Design review of a minibinder against a SnoaL-like domain protein

The target was a SnoaL-like domain-containing protein from the leotiomyceta fungi. Its binding site combined a group of strands, an adjacent helix and the C-terminal end of the chain. The structures were models, and every effect on binding described here came from a computed interface score rather than an experiment.

Target sequence: MSVSLSSLTTREAIADALYRCLLGLDTGDFAMFKSAWLAEDPDTSFVIGDTTTVGFDNIAESLYKRIAALDTTHFTTNIRIDLKDGSDEASLTSYSLAQHYRAGEGLKREGQQLLTGGIYYVDLKEDKGDGLWKVKKWTLKFLWSEGDMSIVGR

Starting binder, 84 residues: GDDDESDLAREERAKRLESMRQAFRELMELEEAGEDDAETRRRRNELLMILYIGAMFANADDKRAFEENGGSLDRIDEVNRRHQ

The two are predicted to dock like this:
């Protein structure tokens, strides 16, 4: 699946950064996942609850390594983008809904699961080097969860 | 490399480890007390969430430091299974 898509409006290109990250996780496509992050910026961050992970290498070694190994689907909706005309920076809010099973268990009838709901808050910047919008800071605030948290942590 | 990690990254990693230590101590206190009222169940679930999120983002050195300072990932798993 191609990282770069032609003919996107600016707002579609901003939202596509989230879609590349989430699709990269759900399909185990590291190139797609990495394309979503401002990886050269040492302060690029992922925040979940009170936990902040700083630097793309740390994000990849935790979030990607753990979640891409699972059987998952991540959905985001109700996207609202705050972008000033001509700016190369934007902020975004959206809903998060994600289903998780341990690796290989997604099609079993008896697998344990974790279903999570929350809000994404995302700061983005356009990377002039490749023309893609990328995440500078991604925050997930959980609103609810159902199932077994050990699936993502252990 | 580790030498290239920013000061912010180091600070946030230290905060996460301390948060995990505090959550672990409180979880063990709840288990020792043995209460099972609704407030205790709610707090236990919150602490397990903190601990499993922390474990997801902890590297090998962080996990080792957690265990050297009285933590136990295996005990967290045991508590989680007991209350499934």
């Amino acid at each position: 699946m191609s990282v770069s898509l032609s003919s996107l409006t600016t707002r579609e290109a901003i939202a596509d950064a989230l879609y590349r990250c989430l699709l990269g996780l759900d399909t185990g496509d590291f190139a797609m996942f990495k394309s979503a992050w401002l990886a050269e910026d040492p302060d690029t961050s992922f925040v979940i609850g009170d936990t902040t992970t700083v630097g793309f290498d740390n994000i990849a070694e935790s979030l990607y390594k753990r979640i891409a190994a699972l059987d998952t689907t991540h959905f985001t909706t109700n996207i609202r983008i705050d972008l000033k005309d001509g700016s190369d920076e934007a902020s975004l809010t959206s809903y998060s809904l994600a289903q998780h099973y341990r690796a290989g268990e997604g099609l079993k009838r008896e697998g344990q699961q974790l279903l999570t709901g929350g809000i994404y808050y995302v700061d983005l910047k356009e990377d002039k080097g490749d023309g893609l919008w990328k995440v500078k800071k991604w925050t997930l605030k959980f609103l609810w969860s159902e199932g077994d948290m050990s699936i993502v942590g252990r | 490399g580790d030498d290239d990690e920013s000061d912010l990254a180091r600070e946030e990693r230290a905060k996460r480890l301390e948060s995990m230590r505090q959550a672990f101590r409180e979880l063990m206190e709840l288990e020792e007390a043995g209460e099972d009222d609704a407030e205790t169940r709610r707090r236990r679930n919150e602490l397990l969430m903190i601990l499993y999120i922390g474990a997801m983002f902890a590297n090998a050195d962080d996990k080792r430091a957690f265990e050297e300072n009285g933590g136990s990932l295996d005990r967290i798993d045991e508590v989680n299974r007991r209350h499934q």

In the starting model, the binder's first helix lay along target strand residues Thr51, Thr52 and Val54. Its second helix placed Ile53, Met56 and Phe57 against a largely hydrophobic patch that included target Phe46, Ile48, Ile67 and Phe142, while binder Tyr52 lay against the target's C-terminal segment. The fourth helix met target Asp148 and Arg154. Each new design was made from, and compared with, the best so far, called the working design. All edits refer to the binder.

Design 1. E5V + R16A + N80S ranked lower than the starting design. In the N-terminal loop, Val5 touched target Pro42 but could not keep the hydrogen bond from Glu5 to target Asn58. Ala16, in the first helix, still met target Thr51 but lost the bond to the Thr52 backbone. Ser80, in the fourth helix, hardly reached target Asp148, although binder Gln84 took over that hydrogen bond. Losing polar anchors was a plausible cause, with no single edit clearly responsible.

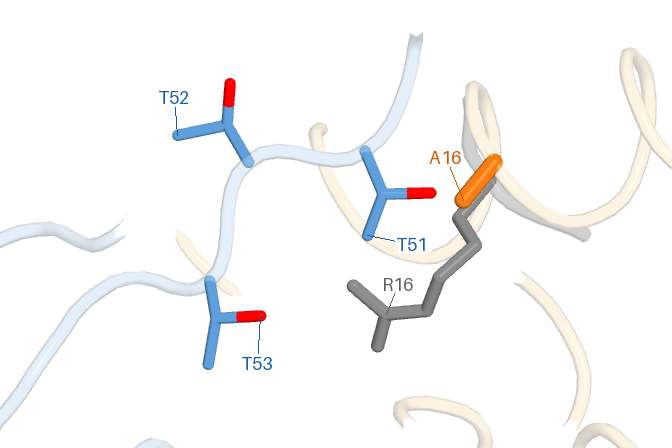
R16A near target Thr51, Thr52 and Thr53, with the old side chain in gray, the new one in orange and the target's residues in blue. Throughout, dashed lines are the polar contacts of just the one model drawn; only those that persist from model to model count as bonds in the text.

Design 2. E5D + M56Q + Q84E was predicted to weaken binding. Asp5 preserved the bond to target Asn58. In the second helix, Gln56 kept the contacts that methionine had made with target Arg66 and Val152 but lost Ile67, as might be expected of a polar amide beside a hydrocarbon side chain. At the binder's C-terminus, Glu84 brought a negative charge close to target Asp148. Either change could have outweighed the new contacts, which included a backbone hydrogen bond between binder Ala55 and target Arg66.

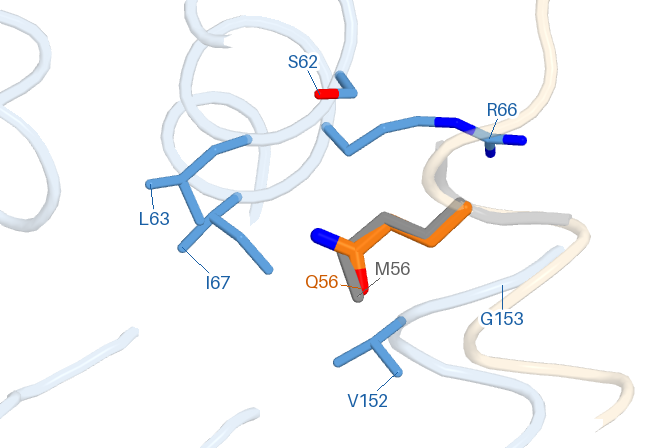
M56Q with target Arg66, Ile67, Val152 and their neighbours.

Design 3. L8K + I53M + L73N was inferior by the score. Lys8, in the first helix, still rested on target Val54. Met53 retained target Ile48 and Phe142 while exchanging Met149 for Val152. The larger disturbance was at target Arg154: Asn73, in the fourth helix, no longer touched it, and binder Tyr52, Asp74 and Asp77 all lost interactions with it. This suggested that Leu73 had helped to seat the arginine, whose long aliphatic stem can lie against a nonpolar side chain.

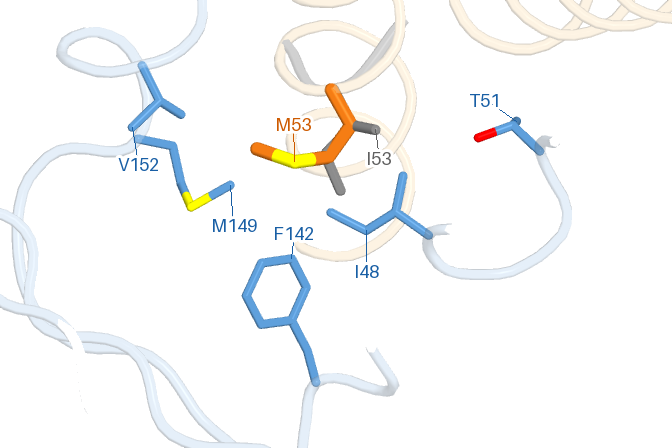
I53M among target Ile48, Phe142, Met149 and Val152.

Design 4. R16S + I53H + L73V was expected to be a weaker binder. Ser16 kept both the contact with target Thr51 and the bond to the Thr52 backbone, but the shorter Val73 fell out of contact with Arg154. His53 put a polar ring against target Ile48, Phe142 and Val152. Nearby, binder Met56 came away from Val152, and binder Phe57 from Phe46 and Ile48. The histidine may have fitted poorly enough to loosen the surrounding hydrophobic contacts.

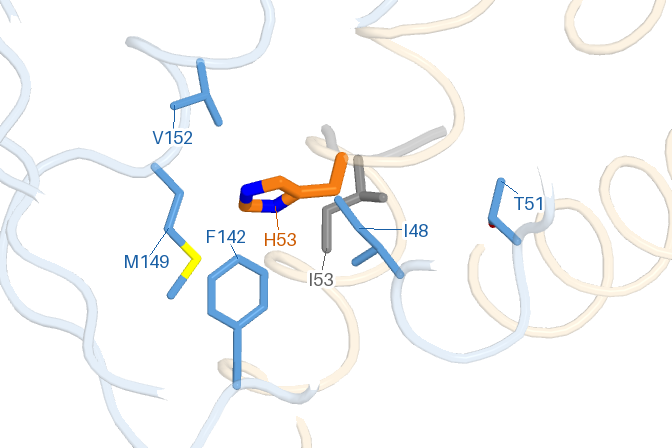
I53H beside target Ile48, Phe142, Met149 and Val152.

Design 5. E5L + I53N + D77Q ranked far lower. No reliable bound arrangement emerged, so only the former contacts offered clues. Leu5 could not hydrogen-bond through its side chain to target Asn58, Asn53 placed a small polar group where isoleucine had covered Ile48, Phe142 and Met149, and Gln77 lacked the charge for a salt bridge to Arg154. Three parts of the interface had probably been compromised at once.

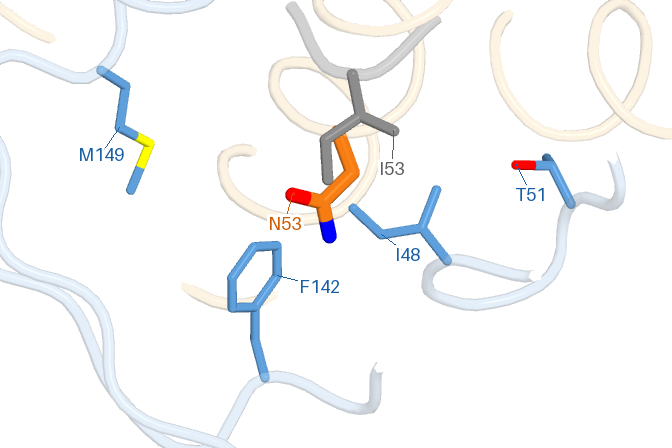
I53N with target Ile48, Thr51, Phe142 and Met149.

Design 6. E12T + M56W + Q84Y was predicted to weaken binding greatly. Thr12, in the first helix, kept target Thr52 and Val54, and Tyr84 only grazed target Gly147. Trp56 retained the methionine's partners, added target Ile48 and Leu63, and hydrogen-bonded to the Ser62 backbone. These richer contacts did not account for the result. Strain from the bulky indole was one possibility, but it remained untested.

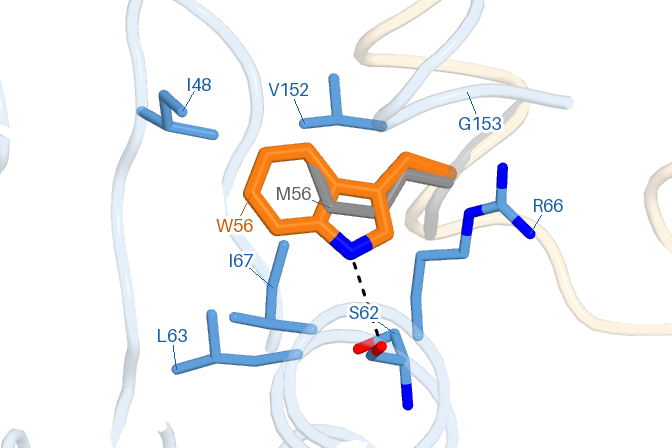
M56W among target Ile48, Ser62, Leu63, Arg66, Ile67 and Val152.

Design 7. E5N + E12A + D61A ranked higher and became the working design. Asn5 kept the bond to target Asn58. Ala12 touched target Thr52 but no longer Val54, and position 61, in the third helix, made no lasting contact before or after. Binder Leu8, Ile53 and Ala55 gained contacts with target Asp43, Thr51 and Gly153, respectively, while binder Phe57 left Ser62. Removing three negative charges may have eased the approach to a site bearing several acidic residues, and the small alanine may have let the first helix settle better. The edits' separate contributions were unknown.

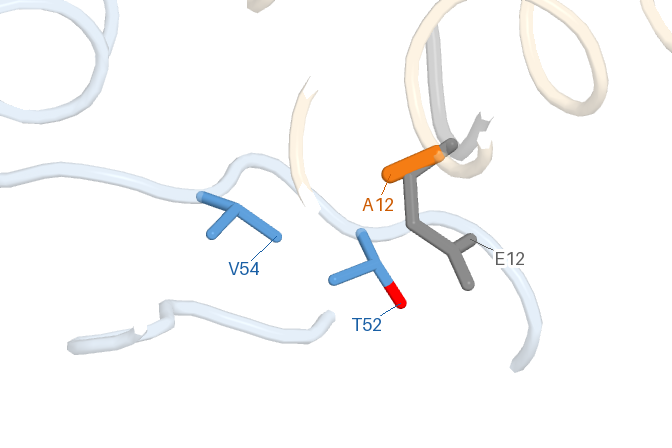
E12A facing target Thr52 and Val54.

Design 8. A12I + D77A + N80Q was far inferior to the new working design by the score. The model could not place the binder with confidence. Ala77 removed the carboxylate that had paired with target Arg154, and Gln80 lengthened the side chain that had bonded to Asp148. Ile12 added branched bulk opposite target Thr52. Loss of the salt bridge was a reasonable suspect, since design 5 had also removed it, though crowding at position 12 was possible too.

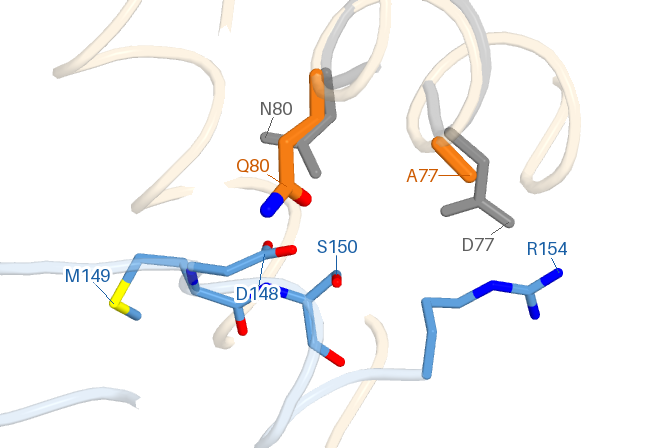
N80Q and D77A near target Asp148, Ser150 and Arg154, with the variant laid onto the earlier design's pose.

Design 9. N5D + A55L + F57L ranked about level with the working design and was not carried forward. Asp5 again bonded to target Asn58. In the second helix, Leu55 reached Arg154 as well as Gly153. Leu57 kept Phe46 and touched Ser62, but gave up Ile48, Thr51 and Thr53. Binder Ile53 lost Thr51, and binder Asp74 lost its salt bridge to Arg154. Gains and losses may have cancelled, but an aromatic ring at position 57 appeared dispensable.

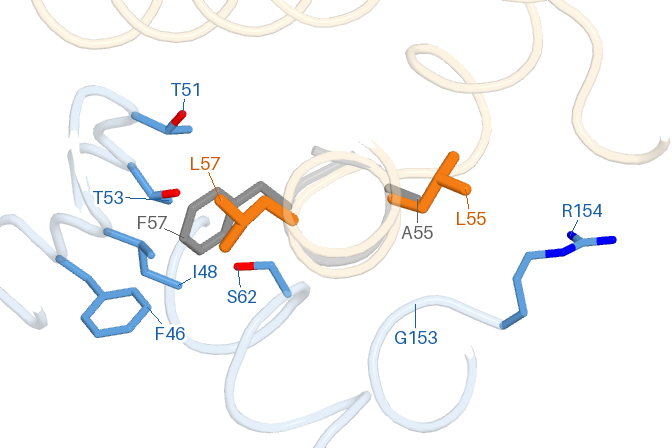
F57L and A55L with target Phe46, Ile48, Ser62, Gly153 and Arg154.

Design 10. S6M + A9E + M49Q was expected to bind more weakly. Met6, in the N-terminal loop, lost the hydrogen bond that serine made to target Asp43 in the working design. Glu9, in the first helix, replaced alanine's nonpolar contact on Val54 with a bond to its backbone and a contact with Asn58. Binder Leu8 came away from both Asp43 and Val54. Because Gln49, in the second helix, still lay against target Met149, the N-terminal rearrangement seemed the likelier cause.

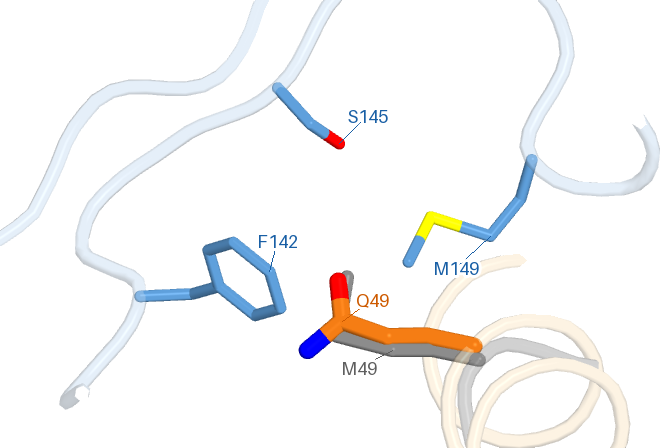
M49Q near target Phe142, Ser145 and Met149.

Design 11. S6M + A9D + R16H ranked much lower. The bond to target Asp43 was again missing. Asp9 bonded to Asn58 but left Val54, and His16 touched Thr51 without bonding to the Thr52 backbone. Binder Leu8, Ala12 and Ile53 each lost a contact, although binder Phe57 gained target Ser62 and Leu63. The pattern suggested that the first helix had slipped on the strand, perhaps partly because a carboxylate suited the nonpolar Val54 poorly.

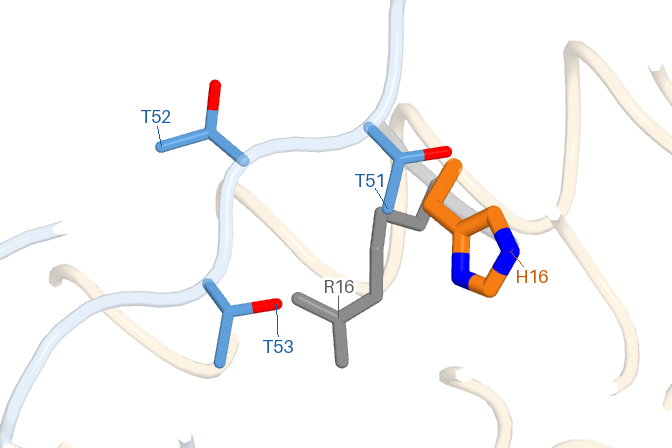
R16H alongside target Thr51, Thr52 and Thr53.

Design 12. M49Q + F57L + A58S was superior by the score and became the working design. Gln49 kept target Met149. This time Leu57 held Phe46, Ile48 and Thr51 and formed a backbone hydrogen bond with Thr53. Ser58, in the following loop, only brushed target Ser62, while binder Asn59 gained a contact with target Glu61. Binder Ile53 lost Met149 and Met56 lost Arg66, but an unfavorable approach of binder Lys63 to target Arg66 also disappeared. The new bond and reduced repulsion could have explained the gain. M49Q and F57L had each appeared earlier without an improvement, so their value may have depended on the accompanying edits.

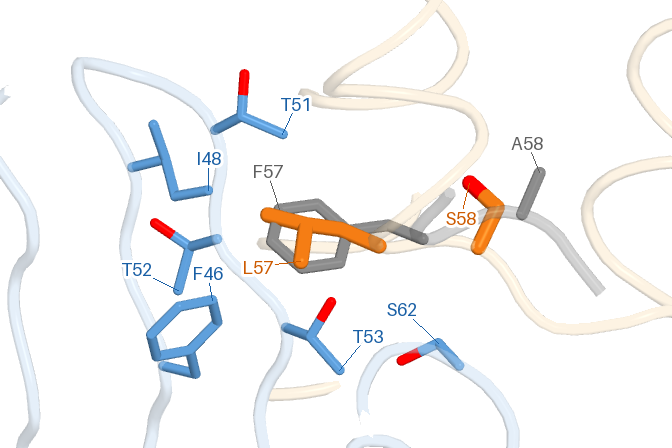
F57L and A58S with target Phe46, Ile48, Thr51, Thr53 and Ser62.

Design 13. Y52F + L57R + L73K was predicted to weaken binding severely. It yielded no dependable model of the complex. Arg57 introduced a charge where leucine had met target Phe46 and Ile48, and Lys73 put a positive charge at a position that had touched Arg154. Phe52 removed only the hydroxyl of the second-helix tyrosine. The two charges seemed the more likely problem, leaving the hydroxyl's importance unresolved.

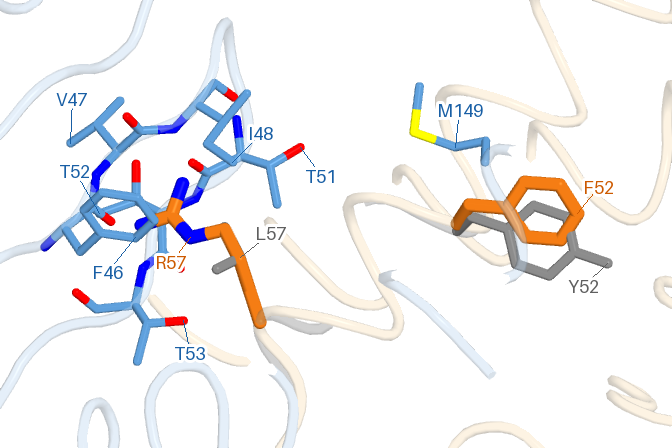
L57R and Y52F near target Phe46, Ile48, Thr51 and Met149, with the variant laid onto the earlier design's pose.

Design 14. A9P + Y52N + D77L was expected to be a far weaker binder. Its position on the target was again uncertain. Asn52 was probably too small to replace a ring that had spanned target Met149, Ser150, Gly153 and Arg154. Leu77 could not form the salt bridge to Arg154, and Pro9 risked distorting the first helix opposite Val54.

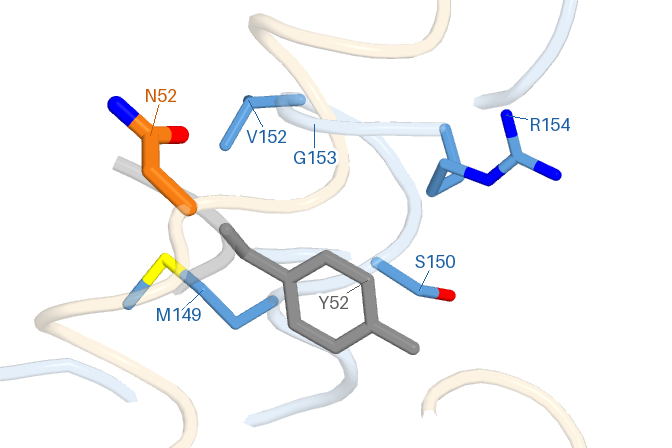
Y52N beside target Met149, Ser150, Gly153 and Arg154, with the variant laid onto the earlier design's pose.

Design 15. Y52N + L57T + D74Y ranked far below the working design. Asn52 reached target Met149 and Ser150 but not Gly153 or Arg154. Thr57 kept Thr51 but lost Phe46 and Ile48, and its backbone bond moved from Thr53 to Ser62. Tyr74, in the fourth helix, gave up the salt bridge to Arg154. Binder Leu73 also left that arginine, binder Arg81 brought a like charge near it, and binder Asn80 lost its bond to Asp148. The design appeared to have loosened at both the hydrophobic patch and the target's C-terminus.

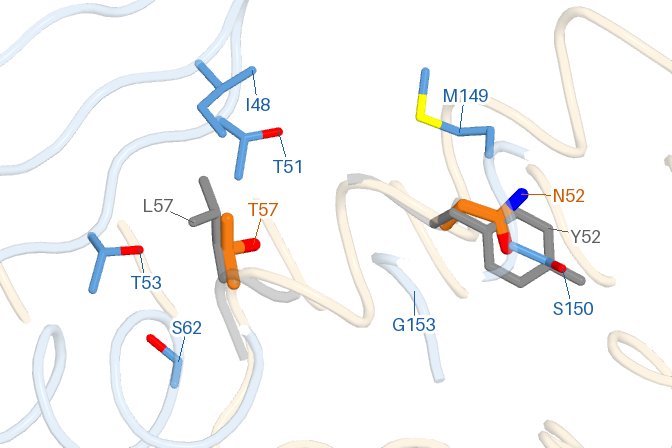
L57T and Y52N with target Ile48, Thr51, Ser62, Met149 and Ser150.

Design 16. S6H + A9M + Y52M was greatly inferior by the score. No trustworthy placement was obtained. His6 replaced the serine that had bonded to target Asp43, and Met9 added bulk opposite Val54. Met52 remained hydrophobic but lacked the tyrosine's flat ring, which may have suited the exposed backbone around target Gly153. The three effects could not be separated.

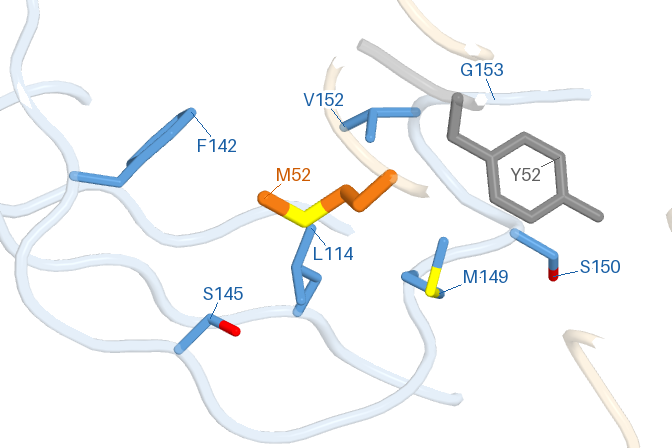
Y52M near target Met149, Ser150, Val152 and Gly153.

Design 12 was the best overall, carrying E5N + E12A + M49Q + F57L + A58S + D61A. It ranked far higher than the starting design, and its interface was predicted with confidence.

Final binder: GDDDNSDLAREARAKRLESMRQAFRELMELEEAGEDDAETRRRRNELLQILYIGAMLSNAADKRAFEENGGSLDRIDEVNRRHQ

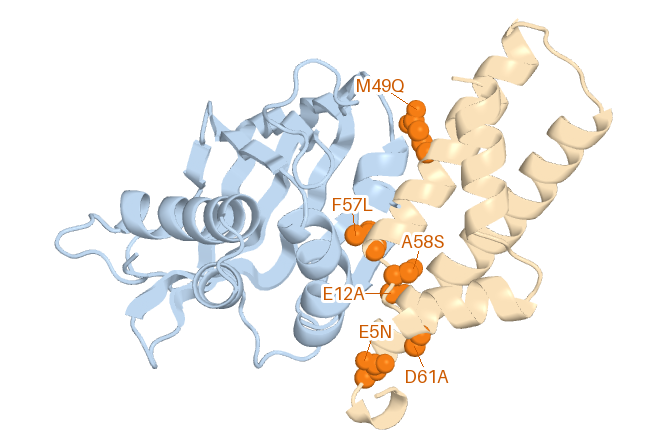
The final complex, with the target in pale blue, the binder in pale orange and the side chains that differ from the start as orange spheres.

The predictions favored a binder that held three parts of this target, although the grouped edits left each individual preference an inference. At the hydrophobic patch, they favored medium-sized nonpolar side chains: binder Ile53 against target Ile48 and Phe142, Met56 against Ile67 and Val152, and Leu57 against Phe46 and Ile48, with phenylalanine also workable at 57. Designs with polar or charged residues at these positions, or tryptophan at 56, ranked lower. Position 49 accepted methionine or glutamine.

At the target's C-terminus, the predictions favored binder Tyr52 across Met149 to Arg154, Leu73 against the arginine, Asp74 and Asp77 pairing with its charge, and Asn80 bonding to Asp148. Every design that replaced Tyr52 or Asp77 ranked far lower. Positive charge near Arg154 and negative charge near Asp148 also appeared best avoided.

Along the strand, the predictions favored a hydrogen-bonding residue at binder position 5 for target Asn58, Ser6 for Asp43, and Leu8 with small alanines at 9 and 12 over Val54 and Thr52. Binder Arg16 supplied a bond to the Thr52 backbone. Acidic, bulky or helix-breaking residues at position 9 appeared only in lower-ranking designs. Overall, the predictions favored a snug nonpolar center with these polar anchors intact, and extra contacts alone did not ensure a higher rank.